# Residue replacements in a minibinder against ribosomal protein uS19

Target, small ribosomal subunit protein uS19: MSRSVWKGPFVDAYVLKKAAAVRESGRNEVIKIWSRRSTILPQFVGLTFGVYNGQKHIPVNVTEDMIGQKFGEYSPTRTYYGHAADKKAKRK

Starting binder, 79 residues: SREERERREERRLRRYIDIYYRAIVSYLRREDPDEETIEMLLDLMERTVERLERFEREAVEYYLEFIERVREYLRRRRQ

The site combined nonpolar side chains, exposed loop backbone and flanking charges. Helix 1 of the binder lay along the target loop from Trp6 to Val11 and across target Leu41, Pro42 and Ile67, with a salt bridge to target Glu64. Helix 2 met the helical target residues Leu16, Lys17 and Gln43.

All structures and effects on binding described here were computed, not measured. Each design was made from, and compared with, the best one so far, called the parent.

## Arg15 to Gln and Ile19 to Val

This helix 1 pair was predicted to impair binding. Arg15 had rested against target Ile67 and hydrogen-bonded to its backbone, whereas the shorter Gln made no lasting contact. Val19 exchanged several glancing contacts for packing against target Pro42.

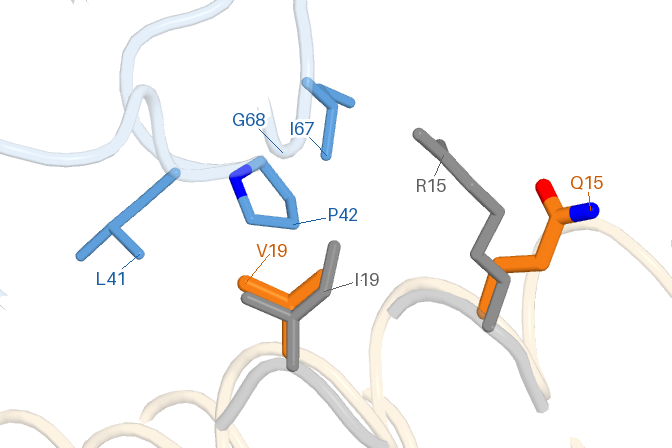
Ile19 to Val and Arg15 to Gln near target Pro42 and Ile67, with old side chains gray, new ones orange and target residues blue. These views use one predicted model apiece and draw its polar contacts as dashes; only those that persist from model to model count as bonds in the text.

## Ser26 to Arg, Arg29 to Tyr and Leu44 to Glu

These replacements were computed to be favorable, and the design became the parent. Ser26 had contacted target Trp6 and Lys7; Arg instead bonded to the Gly8 backbone and lay against Gly8 and Phe10. On helix 2, Glu44 kept the contact with target Gln43 and added a salt bridge to target Arg23. Either gain may have helped, while position 29 remained without a stable contact.

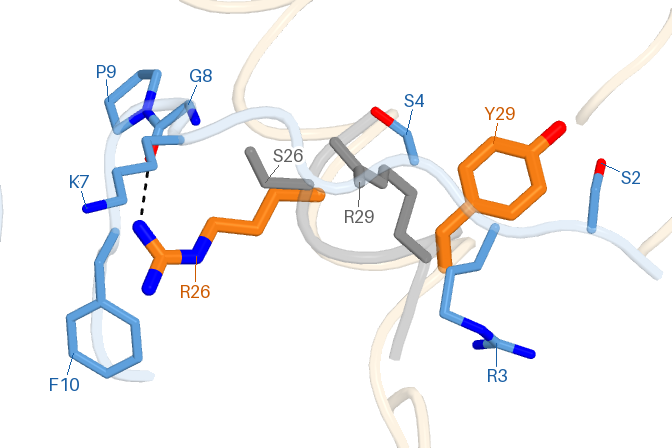
Ser26 to Arg and Arg29 to Tyr near target Lys7, Gly8 and Phe10.

## Tyr20 to Met and Glu36 to Arg

By the model, this design was far less likely to bind, and it could not be placed reliably. Met lacked the ring and hydroxyl of Tyr20, which had covered target Pro42 and hydrogen-bonded to Gln43. On helix 2, Arg36 reversed a charge that had paired with target Lys17.

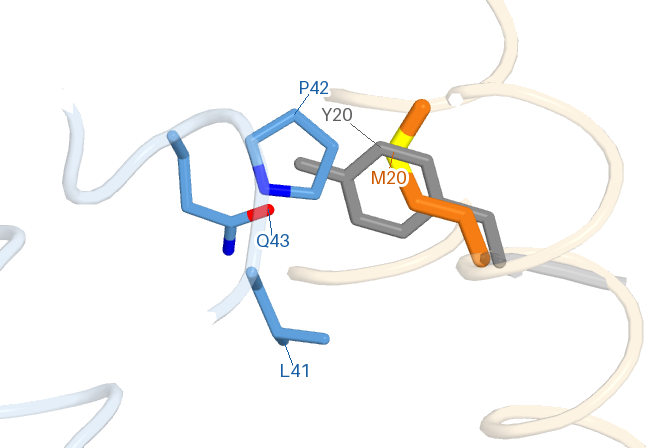
Tyr20 to Met beside target Leu41, Pro42 and Gln43.

## Arg15 to Met and Glu44 to Leu

The combination was predicted to destabilize the complex. Met15 could not keep the hydrogen bond to the target Ile67 backbone. Leu44 still touched target Gln43 but gave up the Arg23 salt bridge, and binder Tyr20 lost one bond to Gln43. These polar losses plausibly explained the decline.

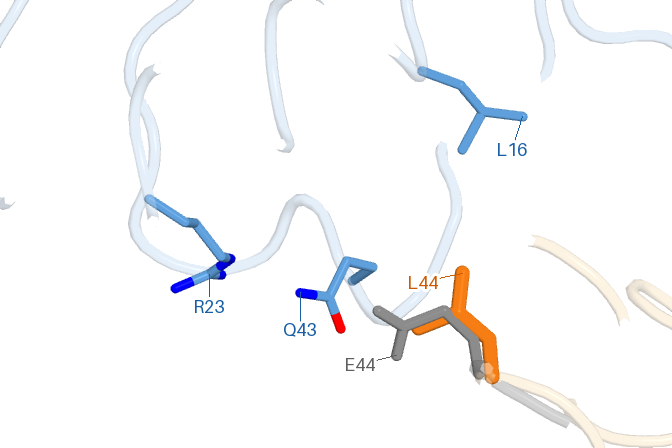
Glu44 to Leu near target Leu16, Arg23 and Gln43.

## Tyr20 to Phe and Arg22 to Pro

This pair was computed to be strongly unfavorable, leaving the binding geometry uncertain. Phe removed the hydroxyl available to target Gln43. Pro displaced an Arg that had rested on target Pro9 and, lacking a backbone NH, may also have distorted helix 1.

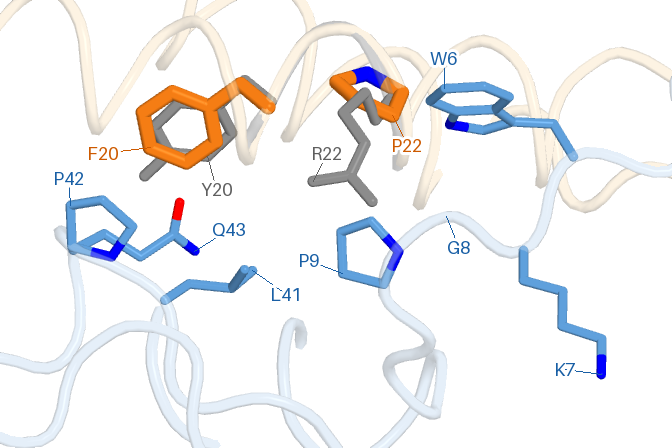
Arg22 to Pro and Tyr20 to Phe, laid onto the parent's pose, near target Pro9, Pro42 and Gln43.

## Arg15 to His, Tyr20 to Arg and Arg26 to Glu

Together, these were predicted to impair binding severely. His15 and Glu26 lost the bonds to the target backbone at Ile67 and Gly8, and only grazed the surface. Glu, unlike Arg, cannot donate a hydrogen bond to a carbonyl. Arg20 retained target Pro42 and one bond to Gln43, but not the bond to its backbone.

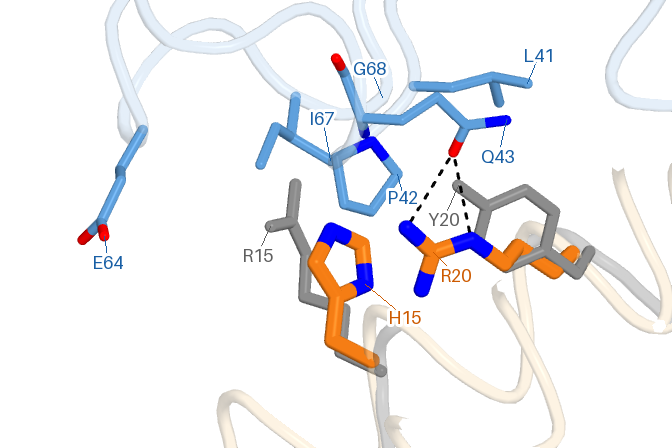
Tyr20 to Arg and Arg15 to His near target Pro42, Gln43 and Ile67.

## Tyr16 to Ala and Glu44 to Arg

A large destabilization was predicted, and no dependable arrangement emerged. Ala removed the helix 1 ring that had spanned target Pro42 and Ile67. Arg44 put a positive charge where Glu had paired with target Arg23.

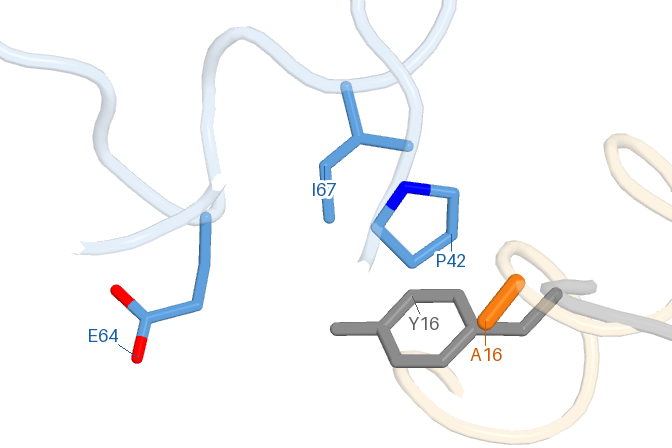
Tyr16 to Ala beside target Pro42, Glu64 and Ile67.

## Asp34 to Lys and Glu36 to Met

The model judged this design less likely to bind. Asp34, in the binder's loop, and Glu36 had both formed salt bridges with target Lys17. Lys34 settled against target Ala13 instead and Met36 made no persistent contact, suggesting that Lys17 favored an acidic partner.

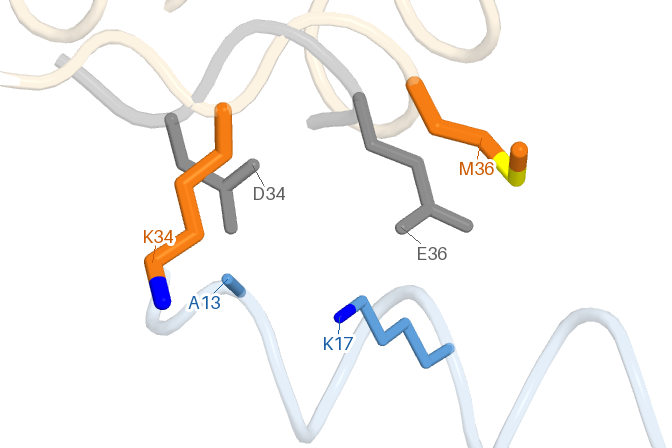
Asp34 to Lys and Glu36 to Met near target Ala13 and Lys17.

## Tyr29 to Arg and Arg47 to Met

The computed effect was neutral, and the parent was retained. Neither position, on helices 1 and 2 respectively, engaged the target consistently before or after replacement.

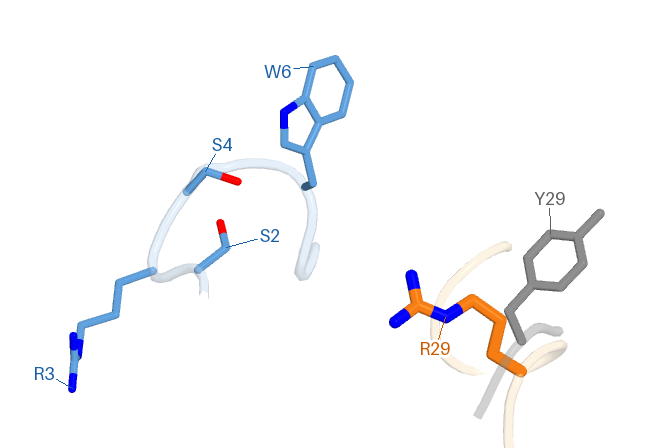
Tyr29 to Arg near target Ser2, Arg3, Ser4 and Trp6.

## Tyr16 to Thr and Glu44 to Leu

Binding was predicted to be greatly impaired, with no reliable placement. Leu44 again removed the partner of target Arg23, but had earlier accompanied a milder decline. This pointed tentatively to Thr16, probably too short to span target Pro42 and Ile67.

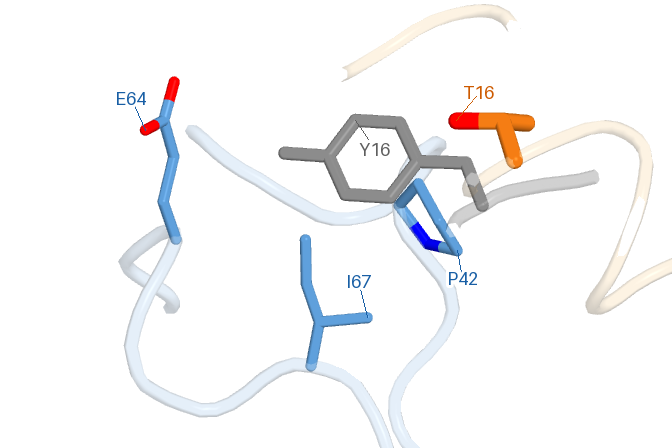
Tyr16 to Thr beside target Pro42, Glu64 and Ile67.

## Tyr16 to His and Ala23 to Val

Both replacements were carried forward, as the pair was predicted to improve binding. His kept a ring against target Pro42 and Ile67. Further along helix 1, Ala23 had only brushed target Pro9, while the larger Val packed against Pro9 and Val11. That fuller nonpolar fit may have outweighed the loss of binder Arg15's bond to target Ile67.

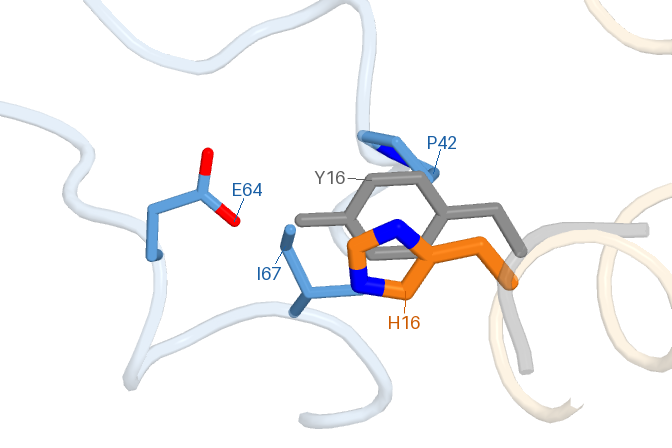
Tyr16 to His beside target Pro42, Glu64 and Ile67.

## Arg22 to Lys and Leu41 to Met

Predicted binding was essentially unchanged, so the parent stood. Both replacements preserved chemistry and contacts: Lys22 still lay on target Pro9, and Met41, on helix 2, still met target Leu16.

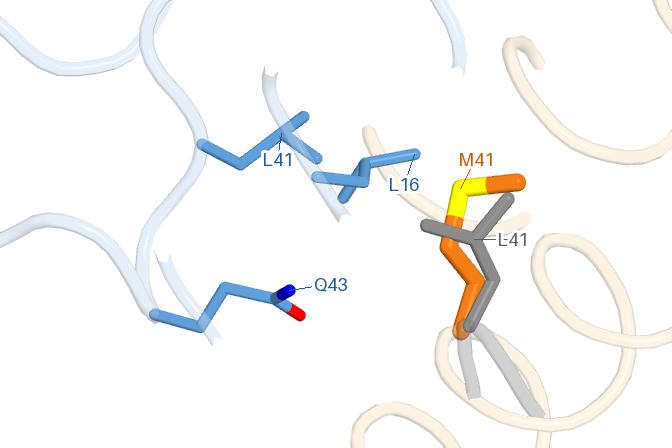
Binder Leu41 to Met near target Leu16, Leu41 and Gln43.

## His16 to Val and Tyr29 to Ser

This design was computed to be highly unfavorable. Val16 reached target Pro42 but not Ile67, in line with the other short residues tried there. Ser29 also lost contacts with target Val5 and Trp6, which Tyr29 made in this parent.

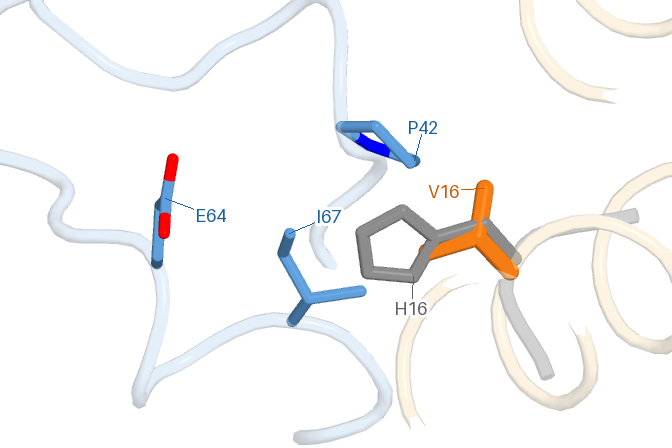
His16 to Val beside target Pro42, Glu64 and Ile67.

## Arg12 to Lys and Met40 to Trp

The pair was predicted to destabilize the complex markedly. On helix 1, Lys12 kept the salt bridge to target Glu64. On helix 2, Trp40 kept target Leu16 and exchanged Lys17 for Ala19, Ala20 and Gln43. The contacts did not readily explain so large a decline.

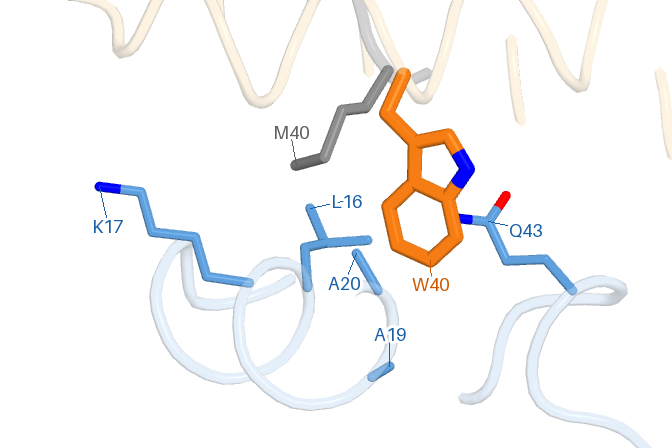
Met40 to Trp among target Leu16, Lys17, Ala20 and Gln43.

## Tyr20 to Ile, Arg26 to Ser and Glu44 to Ser

By the model, this design was about as likely to bind as the parent, which was kept. Ile20 held target Pro42 without bonding to Gln43, and Ser26 lost target Gly8 and Phe10. New links from Ser44 to target Gln43 (a hydrogen bond) and from binder Arg51 to target Glu64 (a salt bridge) may have compensated.

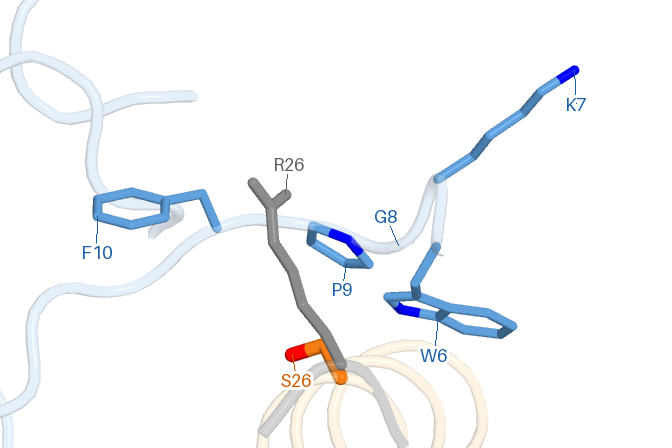
Arg26 to Ser along target Trp6 to Phe10.

## His16 to Gln and Glu36 to Asp

These replacements were computed to be neutral and were not adopted. Gln still spanned target Pro42 and Ile67, suggesting that reach mattered more than aromaticity. Asp36 made no stable contact, but Glu36 had scarcely touched target Lys17 in this parent.

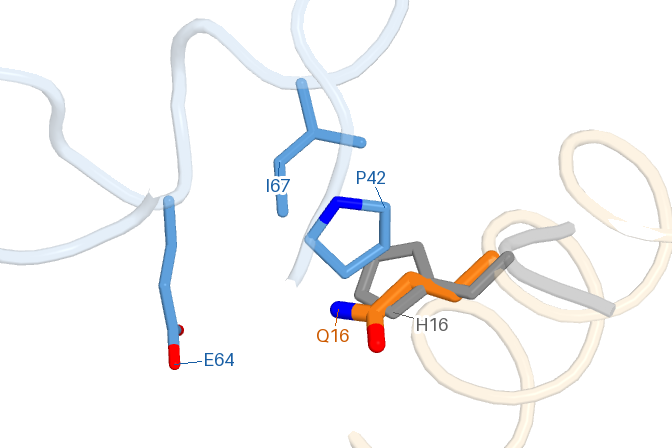
His16 to Gln beside target Pro42, Glu64 and Ile67.

## Arg14 to Leu and Tyr27 to Gln

This helix 1 pair was predicted to stabilize the complex and gave the next parent. Position 14 had no lasting target contact in either form. Gln27 kept the bond to the target Val11 backbone but lost Ala13. These contacts left the gain unexplained, although binder Arg15 newly paired with target Glu64 and binder Thr37 met target Leu16.

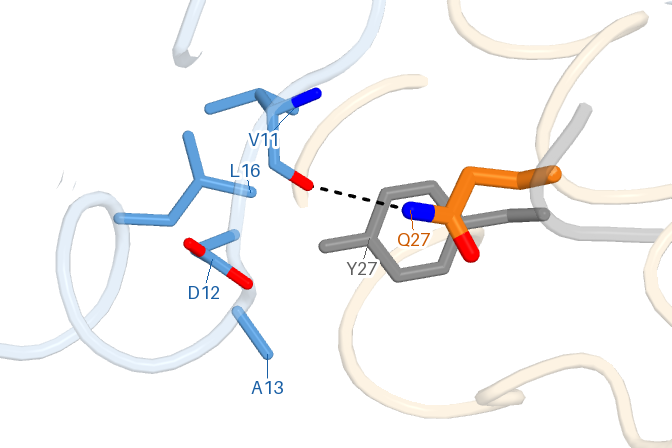
Tyr27 to Gln near target Val11, Ala13 and Leu16.

## Ile19 to Leu and Thr37 to Ala

The model found this design more likely to bind, making it the parent. Ile19 had leaned on target Ile67, whereas Leu lay against target Pro9 and Leu41, perhaps fitting that nonpolar surface better. On helix 2, Ala37 met target Ala13 in place of Leu16. The two contributions could not be separated.

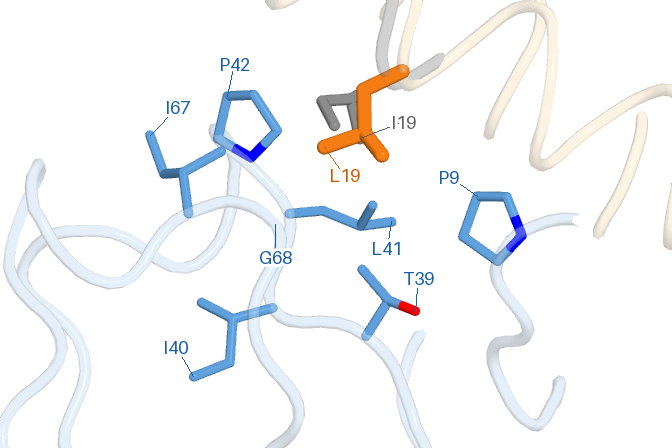
Ile19 to Leu among target Pro9, Leu41 and Ile67.

## Tyr20 to Leu and Glu36 to Thr

The computed effect was unfavorable. Leu20 still covered target Pro42 and Thr36 still touched target Lys17, but the hydrogen bonds to target Gln43 and the Glu36 salt bridge were gone. Packing alone apparently did not replace them.

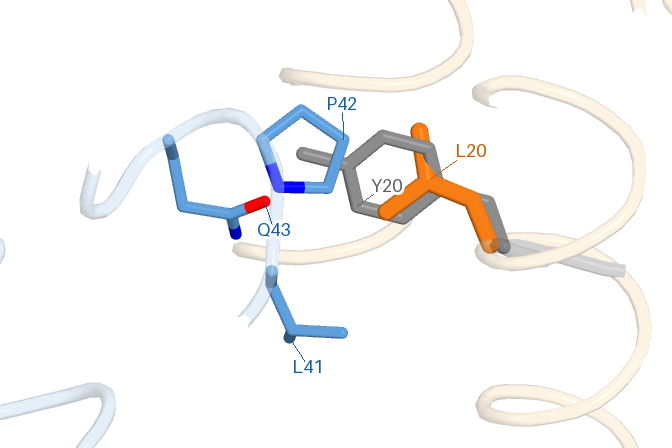
Tyr20 to Leu beside target Leu41, Pro42 and Gln43.

## The final design and the preferences of uS19

The best design was predicted to bind far better than the start. It carried Leu14, His16, Leu19, Val23, Arg26, Gln27, Tyr29, Ala37 and Glu44, and its interface was modelled with confidence.

Final binder: SREERERREERRLLRHIDLYYRVIVRQLYREDPDEEAIEMLLDEMERTVERLERFEREAVEYYLEFIERVREYLRRRRQ

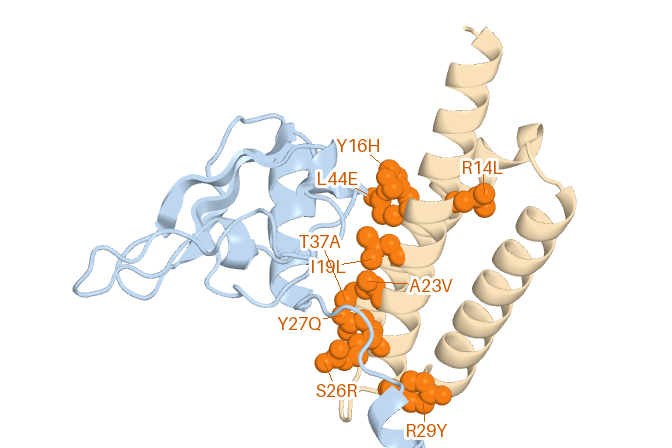
The final complex, with the target pale blue, the binder pale orange and side chains that differ from the start as orange spheres.

The predictions favor a helix 1 that covers the target's nonpolar surface, though replacements always came in groups and individual roles remain inferences. Binder position 16 is best long enough to span target Pro42 and Ile67, as Tyr, His and Gln were. Aliphatic Leu19 and Val23 suit the patch around target Pro9, while the hydrogen-bonding Arg26 and Gln27 suit the exposed target backbone at Gly8 and Val11. Tyr20 combines packing on target Pro42 with bonds to Gln43, although Ile was tolerated alongside Ser26 and Ser44.

Around this core, the favored design sets Arg12 against target Glu64, the acids at 34 and 36 against target Lys17, and nonpolar residues at 40 and 41 against target Leu16. The predictions disfavor short side chains at 16 and uncompensated losses of polar contacts and, less certainly, Pro within helix 1, Glu at 26 and Trp at 40.